# Designing a minibinder for a DUF4248 protein

The target is a DUF4248 domain-containing protein from uncultured Bacteroides sp.

Target sequence: MIQEKETKKYPYMGCYLFTKVAAMYFSTYTRADVCKRCFIEKIEEDKELYEKLKATEFTVTNKYVTPKQMSLIIEYWGIPYGI

Starting binder sequence: SSYIWYIKGDPEAAKKAQELFDNGDLKGLAAFIKEYIKTNAQYHYAYSEKLDRVLSPVIDEDDNVEIIEIPKSQFVEPDQ

Folding the sequences together gives this model.
């Protein structure tokens, strides 16, 4: 029988490139700059997540996403493809 | 350096990372961490109690490891 709810045991690890996180969440686009723009727009639209990210010194111009920031994004949007 | 390198469940791999780091062989360290991630799906990290900062790997655009420094508050310790 297929389990419907299973705690993931394989978490994200380390820091991620901002562009890599964007590509993982918006993988239907082939251009990295499009992925990045969509990622930024979605973050800015998700006011609760964005406020929590800003409290961790997150900006949309950062090159990296730290483990704390990534855990917040995953909390709101779930695990992206390729992680 | 005040940084101590860790990886969960593998003290020999932590020791090797520490030796590479202490010897200033940062290219060798990055290559070792890259191969370790590929085989074990785990990341090394380093912590400095003195600085309260973490050295954390990131996989760059060319699939190589780059090591960056972040505040401890930005770090979440890997569990698996």
């Amino acid at each position: 029988m297929i389990q419907e709810k299973e705690t993931k045991k394989y978490p994200y690890m380390g820091c991620y490139l901002f562009t890599k996180v964007a590509a993982m969440y918006f993988s239907t686009y082939t251009r990295a700059d499009v992925c990045k723009r969509c990622f930024i727009e979605k973050i800015e639209e998700d006011k609760e997540l964005y406020e929590k990210l800003k409290a961790t010194e997150f900006t949309v111009t950062n090159k990296y996403v730290t483990p704390k920031q990534m855990s917040l994004i995953i909390e709101y949007w779930g695990i992206p493809y390729g992680i | 350096s005040s940084y101590i390198w860790y990886i969960k469940g593998d003290p020999e791999a932590a020791k090797k990372a520490q030796e590479l780091f202490d010897n200033g062989d940062l290219k060798g360290l990055a290559a070792f961490i890259k191969e370790y991630i590929k085989t074990n799906a785990q990341y090394h990290y380093a912590y400095s109690e003195k600085l309260d900062r973490v050295l954390s790997p990131v996989i760059d655009e060319d699939d190589n490891v780059e090591i960056i420094e972040i505040p401890k508050s930005q770090f979440v310790e890997p569990d698996q």

All structures and changes in binding described here come from computation, not experiment.

## Design 1

Problem: The starting binder is the first template. How does it respond to Y43V in a loop and S56Y in strand 3?

Solution: Binding is predicted to be much worse, and the complex cannot be modelled reliably. In the template, Y43 rests against target M13 and G14, while S56 grazes target G14 and C15. Valine may be too short to replace the ring, or tyrosine too bulky for position 56. Neither is kept.

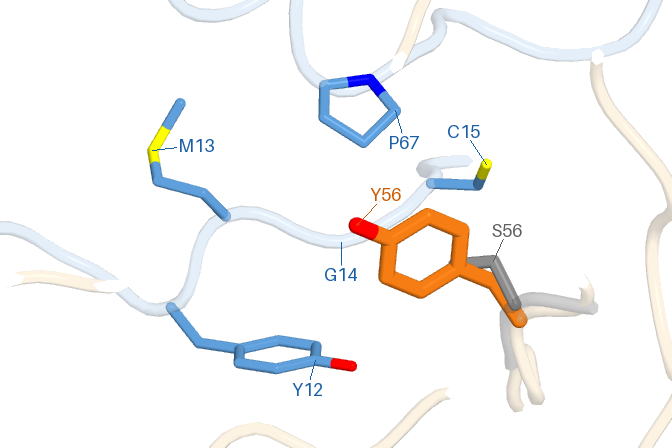
S56Y near target M13, G14 and C15, with the old side chain gray, the new one orange and target residues blue. Here and below, any dashes link polar atoms that lie close in one sampled model; some don't hold up in repeat predictions, and the text doesn't count them.

## Design 2

Problem: What follows from loop substitutions A41I and P78V with P57E and D60S in strand 3?

Solution: This design ranks far lower, with no dependable binding geometry, and is dropped. Template A41 and P78 lie by target M13, and D60 brushes target L17. P57 forms a backbone hydrogen bond with target C15, so replacing its rigid ring could loosen the strand pairing, though any of the substitutions may be responsible.

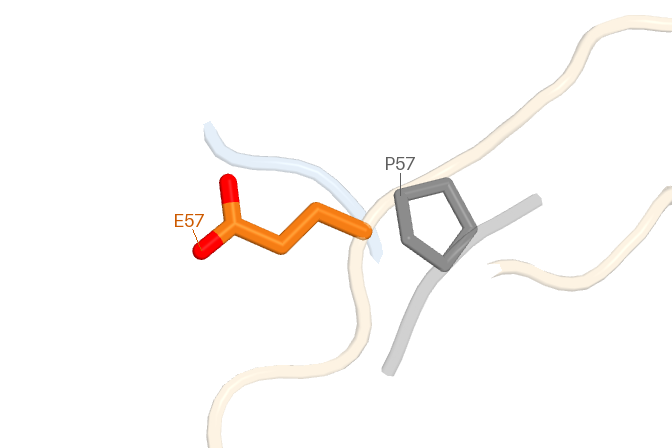
P57E, with no target residue near enough to draw.

## Design 3

Problem: What do A14G in helix 1 and V58L in strand 3 do?

Solution: The pair is predicted to boost binding and becomes the template. V58 lies against target C15, Y16 and Y64; the longer leucine keeps these neighbors and also reaches L17, plausibly filling the hydrophobic patch better. Binder E61 gains contact with target K20, and I70 with target Y64, although Y43 leaves target G14 and Q74 lies less closely against target T56. Position 14 has no lasting target contact, but its contribution cannot be separated.

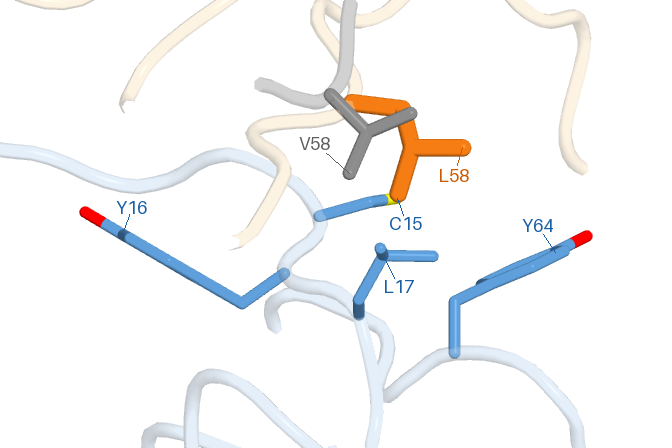
V58L beside target C15, Y16, L17 and Y64.

## Design 4

Problem: How do the loop substitutions S2G and Q42P affect binding?

Solution: Predicted binding is essentially unchanged, so the template stays. Position 2 is off the interface, and position 42 merely trades a glancing contact with target Y12 for one with M13. Binder P57 also settles against target G14, without evident benefit.

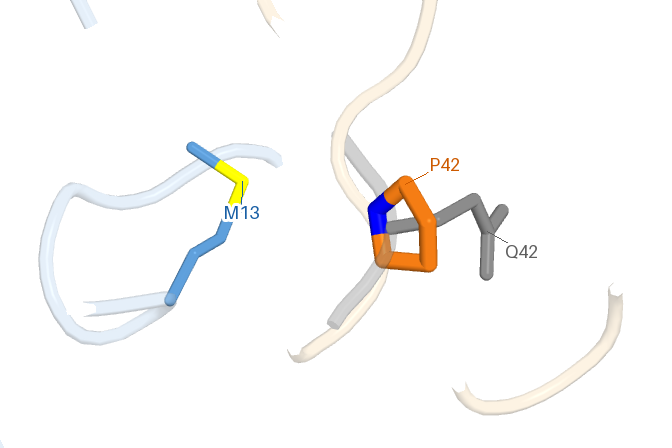
Q42P beside target M13.

## Design 5

Problem: What comes of L26I in helix 2 and L51E in a loop?

Solution: They are expected to enhance affinity, and both enter the template. Neither position holds a contact with the target before or after, so the contacts do not explain the gain.

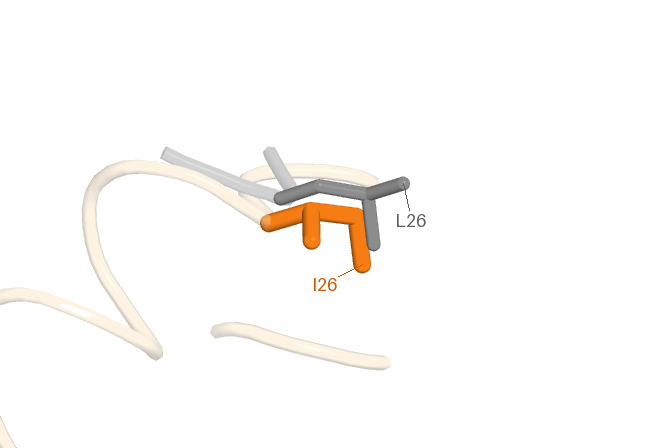
L26I, with no target residue within drawing range.

## Design 6

Problem: How does the template respond to E61Q and Q74A, both in loops?

Solution: The design ranks about level and is not adopted. Like glutamate, Q61 hydrogen-bonds to target T19 and lies along T19 and K20; it adds a bond to the K20 backbone. A74 gives up glutamine's hydrogen bonds to target T66 and the T56 backbone, but still touches T66 and retains its backbone bond with target K68. Binder Y43 loses contact with target M13. The Q74 side chain seems dispensable, unless Q61 compensates.

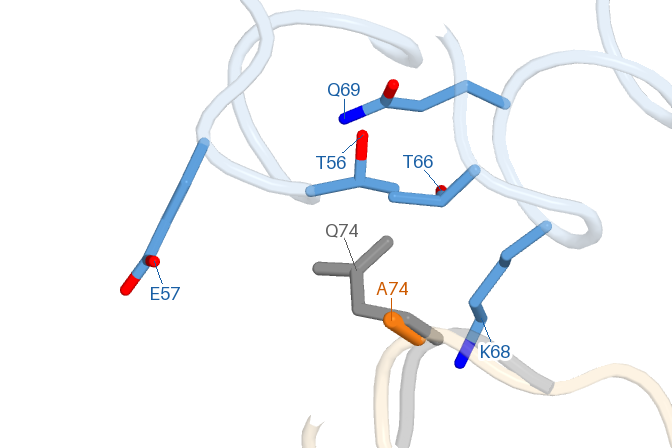
Q74A near target T56, T66 and K68.

## Design 7

Problem: What happens with L58I in strand 3 and H44Y, E61Y and V76N in loops?

Solution: They are predicted to impair binding severely, leave no credible complex, and are discarded. Template H44 touches target M13, L58 fills the patch around target Y16, E61 bonds to target T19, and V76 meets target P67 and K68. Polar asparagine may suit the proline surface poorly, but with so much altered the cause is unclear.

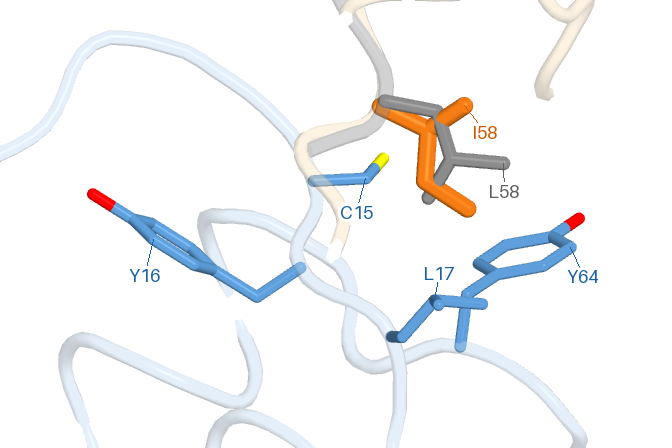
L58I beside target C15, Y16, L17 and Y64.

## Design 8

Problem: What is the effect of Y43F and Q74Y in loops, Y45F in strand 2 and D63K in strand 4?

Solution: Expected affinity drops sharply, with no trustworthy placement of the binder, so the template stands. Both template tyrosines contact target M13, and Q74 bonds to target T56, T66 and K68. D63 forms a salt bridge with target K20. Lysine there would replace attraction with repulsion, a likely but unisolated cause.

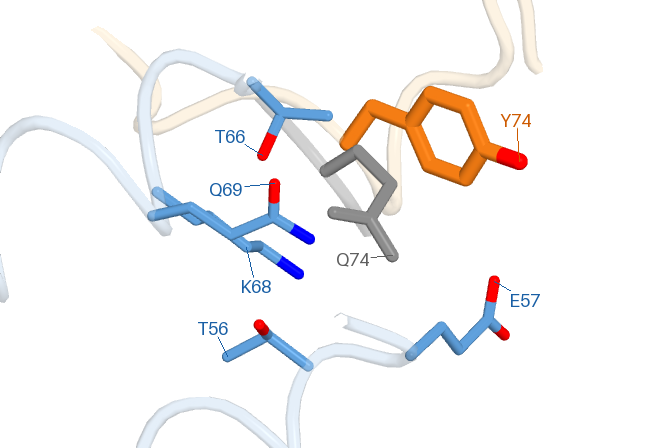
Q74Y near target T56, T66 and K68.

## Design 9

Problem: How do L58I in strand 3, I68K in strand 4, and E61I and Q74M in loops fare?

Solution: This set is predicted to diminish binding and is not kept. I58 misses target Y16, and I61 exchanges target T19 and K20 for A23. Charged K68 on the binder abandons the hydrophobic contacts with target C15 and Y64, while M74 retains only contact with target T66. The binder repositions, gaining backbone bonds from I37 and A41 to target K8 and M13 but losing the one between P57 and target C15. The new contacts apparently cannot offset the disrupted center.

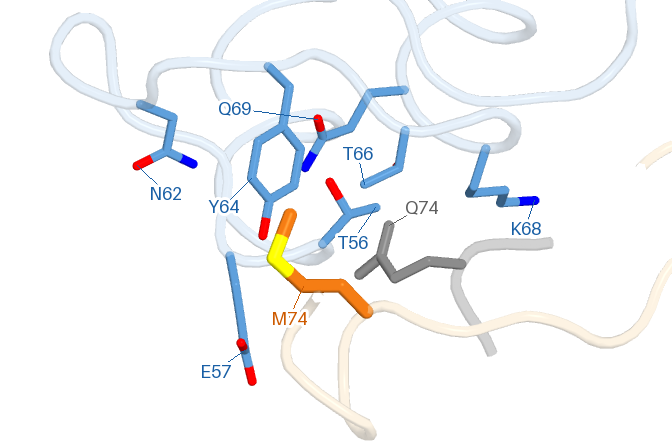
Q74M near target T56, T66 and K68.

## Design 10

Problem: What do S56E and L58F, both in strand 3, do?

Solution: The design ranks much lower and is set aside. S56 hydrogen-bonds to the target C15 backbone, whereas glutamate only skims that area. F58 keeps target C15, L17 and Y64 but loses Y16, and binder E61 no longer lies against target T19 and K20. Larger side chains may fit poorly along this closely paired strand.

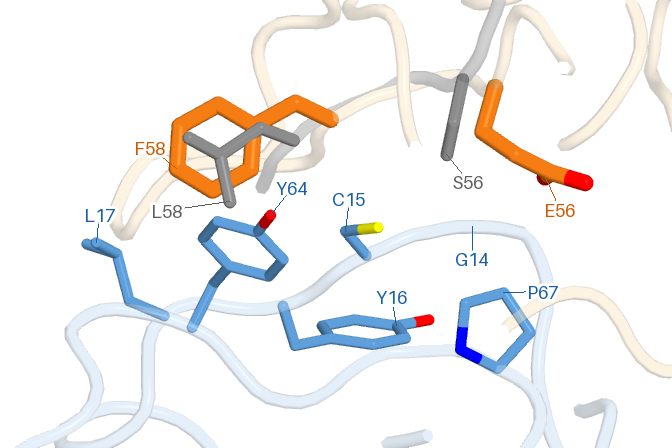
L58F and S56E near target C15, Y16, L17 and Y64.

## Design 11

Problem: What results from Y45F in strand 2, I59A in strand 3, D63H in strand 4 and E77M in a loop?

Solution: The binder is predicted to bind far worse, its position is uncertain, and the template remains. Template I59 pairs its backbone with target C15 and L17 and covers Y16, which alanine could hardly do. Histidine removes the negative charge facing target K20. Either loss could matter, as could altering Y45 beside target M13; E77 has no lasting target contact.

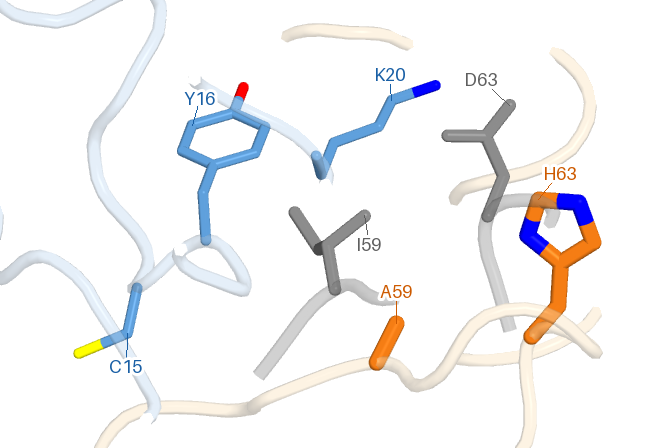
I59A and D63H near target C15, Y16 and K20.

## Design 12

Problem: How does binding change with E61I and E77D in loops and D63F and I68V in strand 4?

Solution: These substitutions are expected to reduce affinity greatly and are dropped. I61 and F63 both touch target K20, but the salt bridge and the hydrogen bond to target T19 disappear. The shorter V68 scarcely reaches target C15 and Y64, and position 77 stays off the interface. Nonpolar contact seems a poor replacement for pairing with lysine's charge.

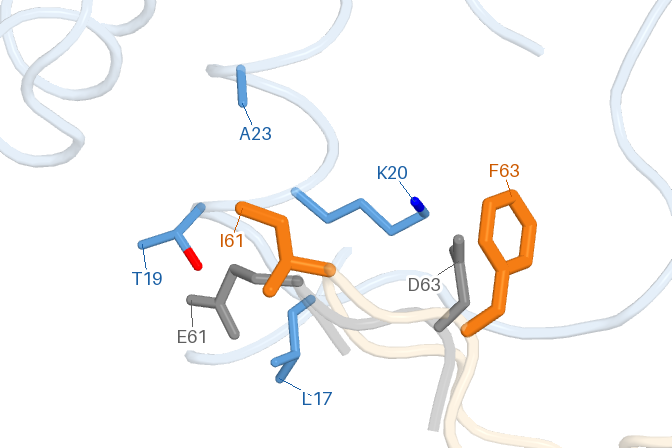
E61I and D63F near target T19 and K20.

## Design 13

Problem: What follows from D63L in strand 4 with E61D, V76L and E77H in loops?

Solution: A large loss of binding is predicted, so the template is retained. L76 adds target Y10 and Y12 to valine's contacts with P67 and K68, and H77 brushes target Y10. However, L63 cannot form the salt bridge, and the shorter D61 bonds to the target K20 backbone instead of T19. These polar losses probably outweigh the added hydrophobic contact.

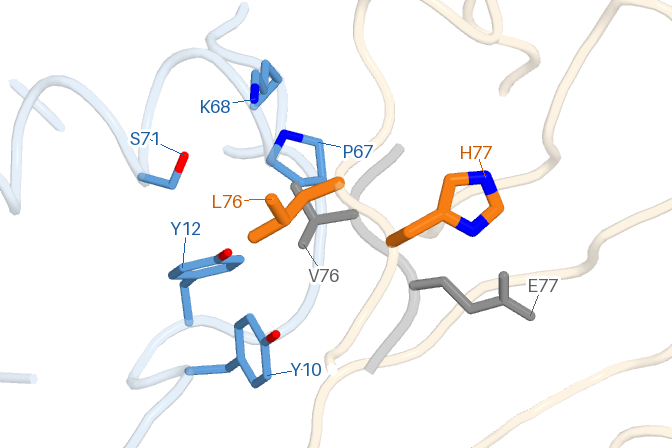
V76L and E77H near target Y10, Y12, P67 and K68.

## Design 14

Problem: What happens with L58Q in strand 3 and D63S in strand 4?

Solution: The pair ranks far lower and is not carried forward. Q58 hydrogen-bonds to the backbone of target M13 and C15 but leaves Y16 and L17, while S63 loses target K20. The binder moves, forming a salt bridge between its R53 and target E57, but P57 and I59 lose their backbone bonds with target C15. The new polar contacts seem not to make up for the broken strand pairing.

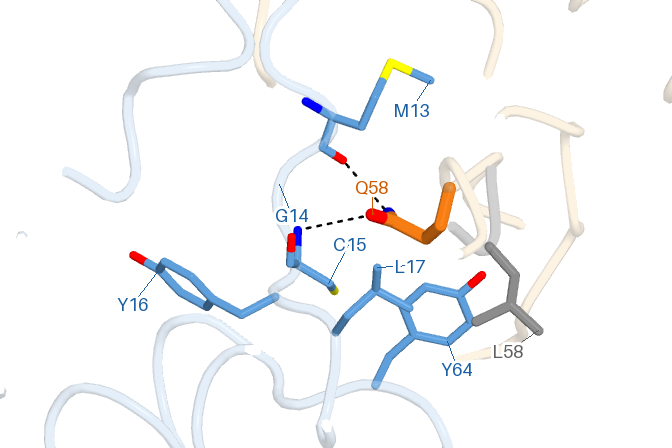
L58Q near target M13, C15, Y16, L17 and Y64.

## Design 15

Problem: How do the loop substitutions A41Y and Y43W fare?

Solution: Little change in affinity is expected, and the template stays. W43 keeps tyrosine's contact with target M13 and extends to Y10, while position 41 swaps a light touch on target K8 for one on Y10. This edge appears to accept larger rings without rewarding them.

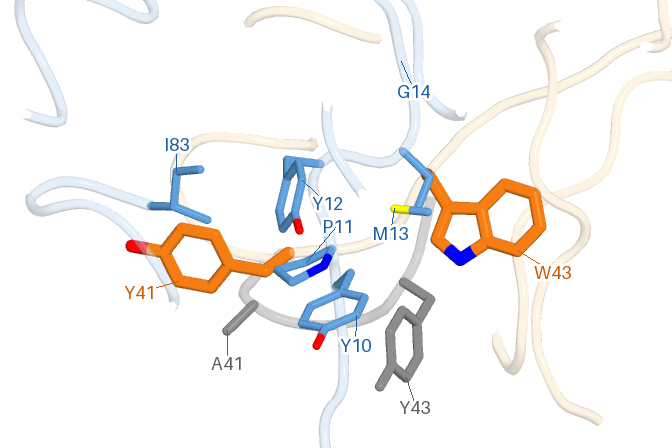
Y43W and A41Y near target Y10 and M13, with the old binder overlaid on the new pose.

## Design 16

Problem: What do S2G, A41P, H44P and K50E, all in loops, do?

Solution: Together they are predicted to improve binding, and all are kept. P41 grazes target Y10 instead of K8, P44 gives up histidine's contact with target M13, and positions 2 and 50 remain off the interface. The contacts offer no clear explanation, though the prolines may stiffen their loop.

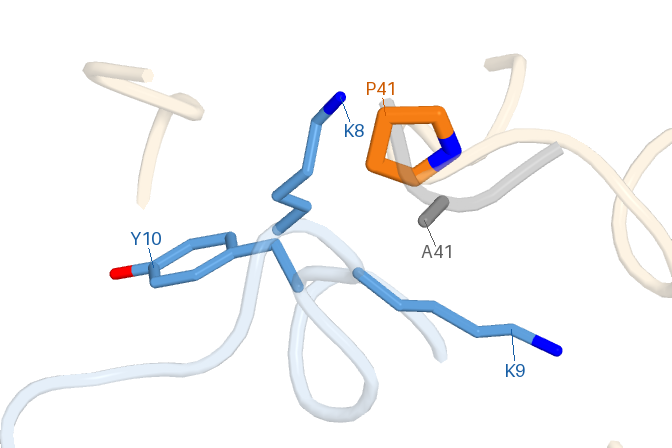
A41P near target K8 and Y10, with the old binder overlaid on the new pose.

## What the target wants

Design 16 is the best overall, with a confidently modelled interface and far better predicted binding than the start. It carries S2G, A14G, L26I, A41P, H44P, K50E, L51E and V58L.

Final binder sequence: SGYIWYIKGDPEAGKKAQELFDNGDIKGLAAFIKEYIKTNPQYPYAYSEEEDRVLSPLIDEDDNVEIIEIPKSQFVEPDQ

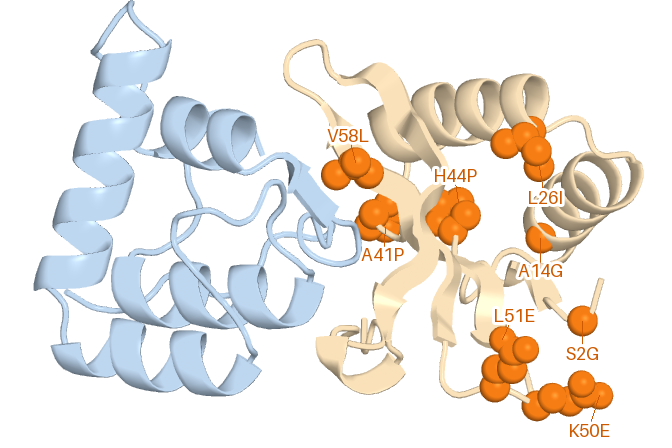
The final complex, with the target pale blue, the binder pale orange and side chains that differ from the start as orange spheres.

The predictions favor a binder strand whose backbone, at P57 and I59, pairs with target C15 and L17. Around it, aliphatic L58, I59, I68 and I70 cover the patch formed by target C15, Y16, L17 and Y64. Leucine is the preferred residue at binder position 58: designs with isoleucine, phenylalanine or glutamine rank lower, though each carries other substitutions.

Beside this patch, the predictions favor aspartate at binder position 63 to pair with target K20, and glutamate or glutamine at 61 to bond with target T19. Every design replacing D63 ranks far lower, again alongside other changes. At the edges, they favor an aromatic residue at binder position 43 against target M13, valine at 76 against target P67 and K68, and a backbone bond from 74 to target K68, with either glutamine or alanine.

The models argue against bulk at binder position 56, shortened or polar side chains on the hydrophobic patch, and any extra peripheral contact that costs the strand pairing or the salt bridge to target K20.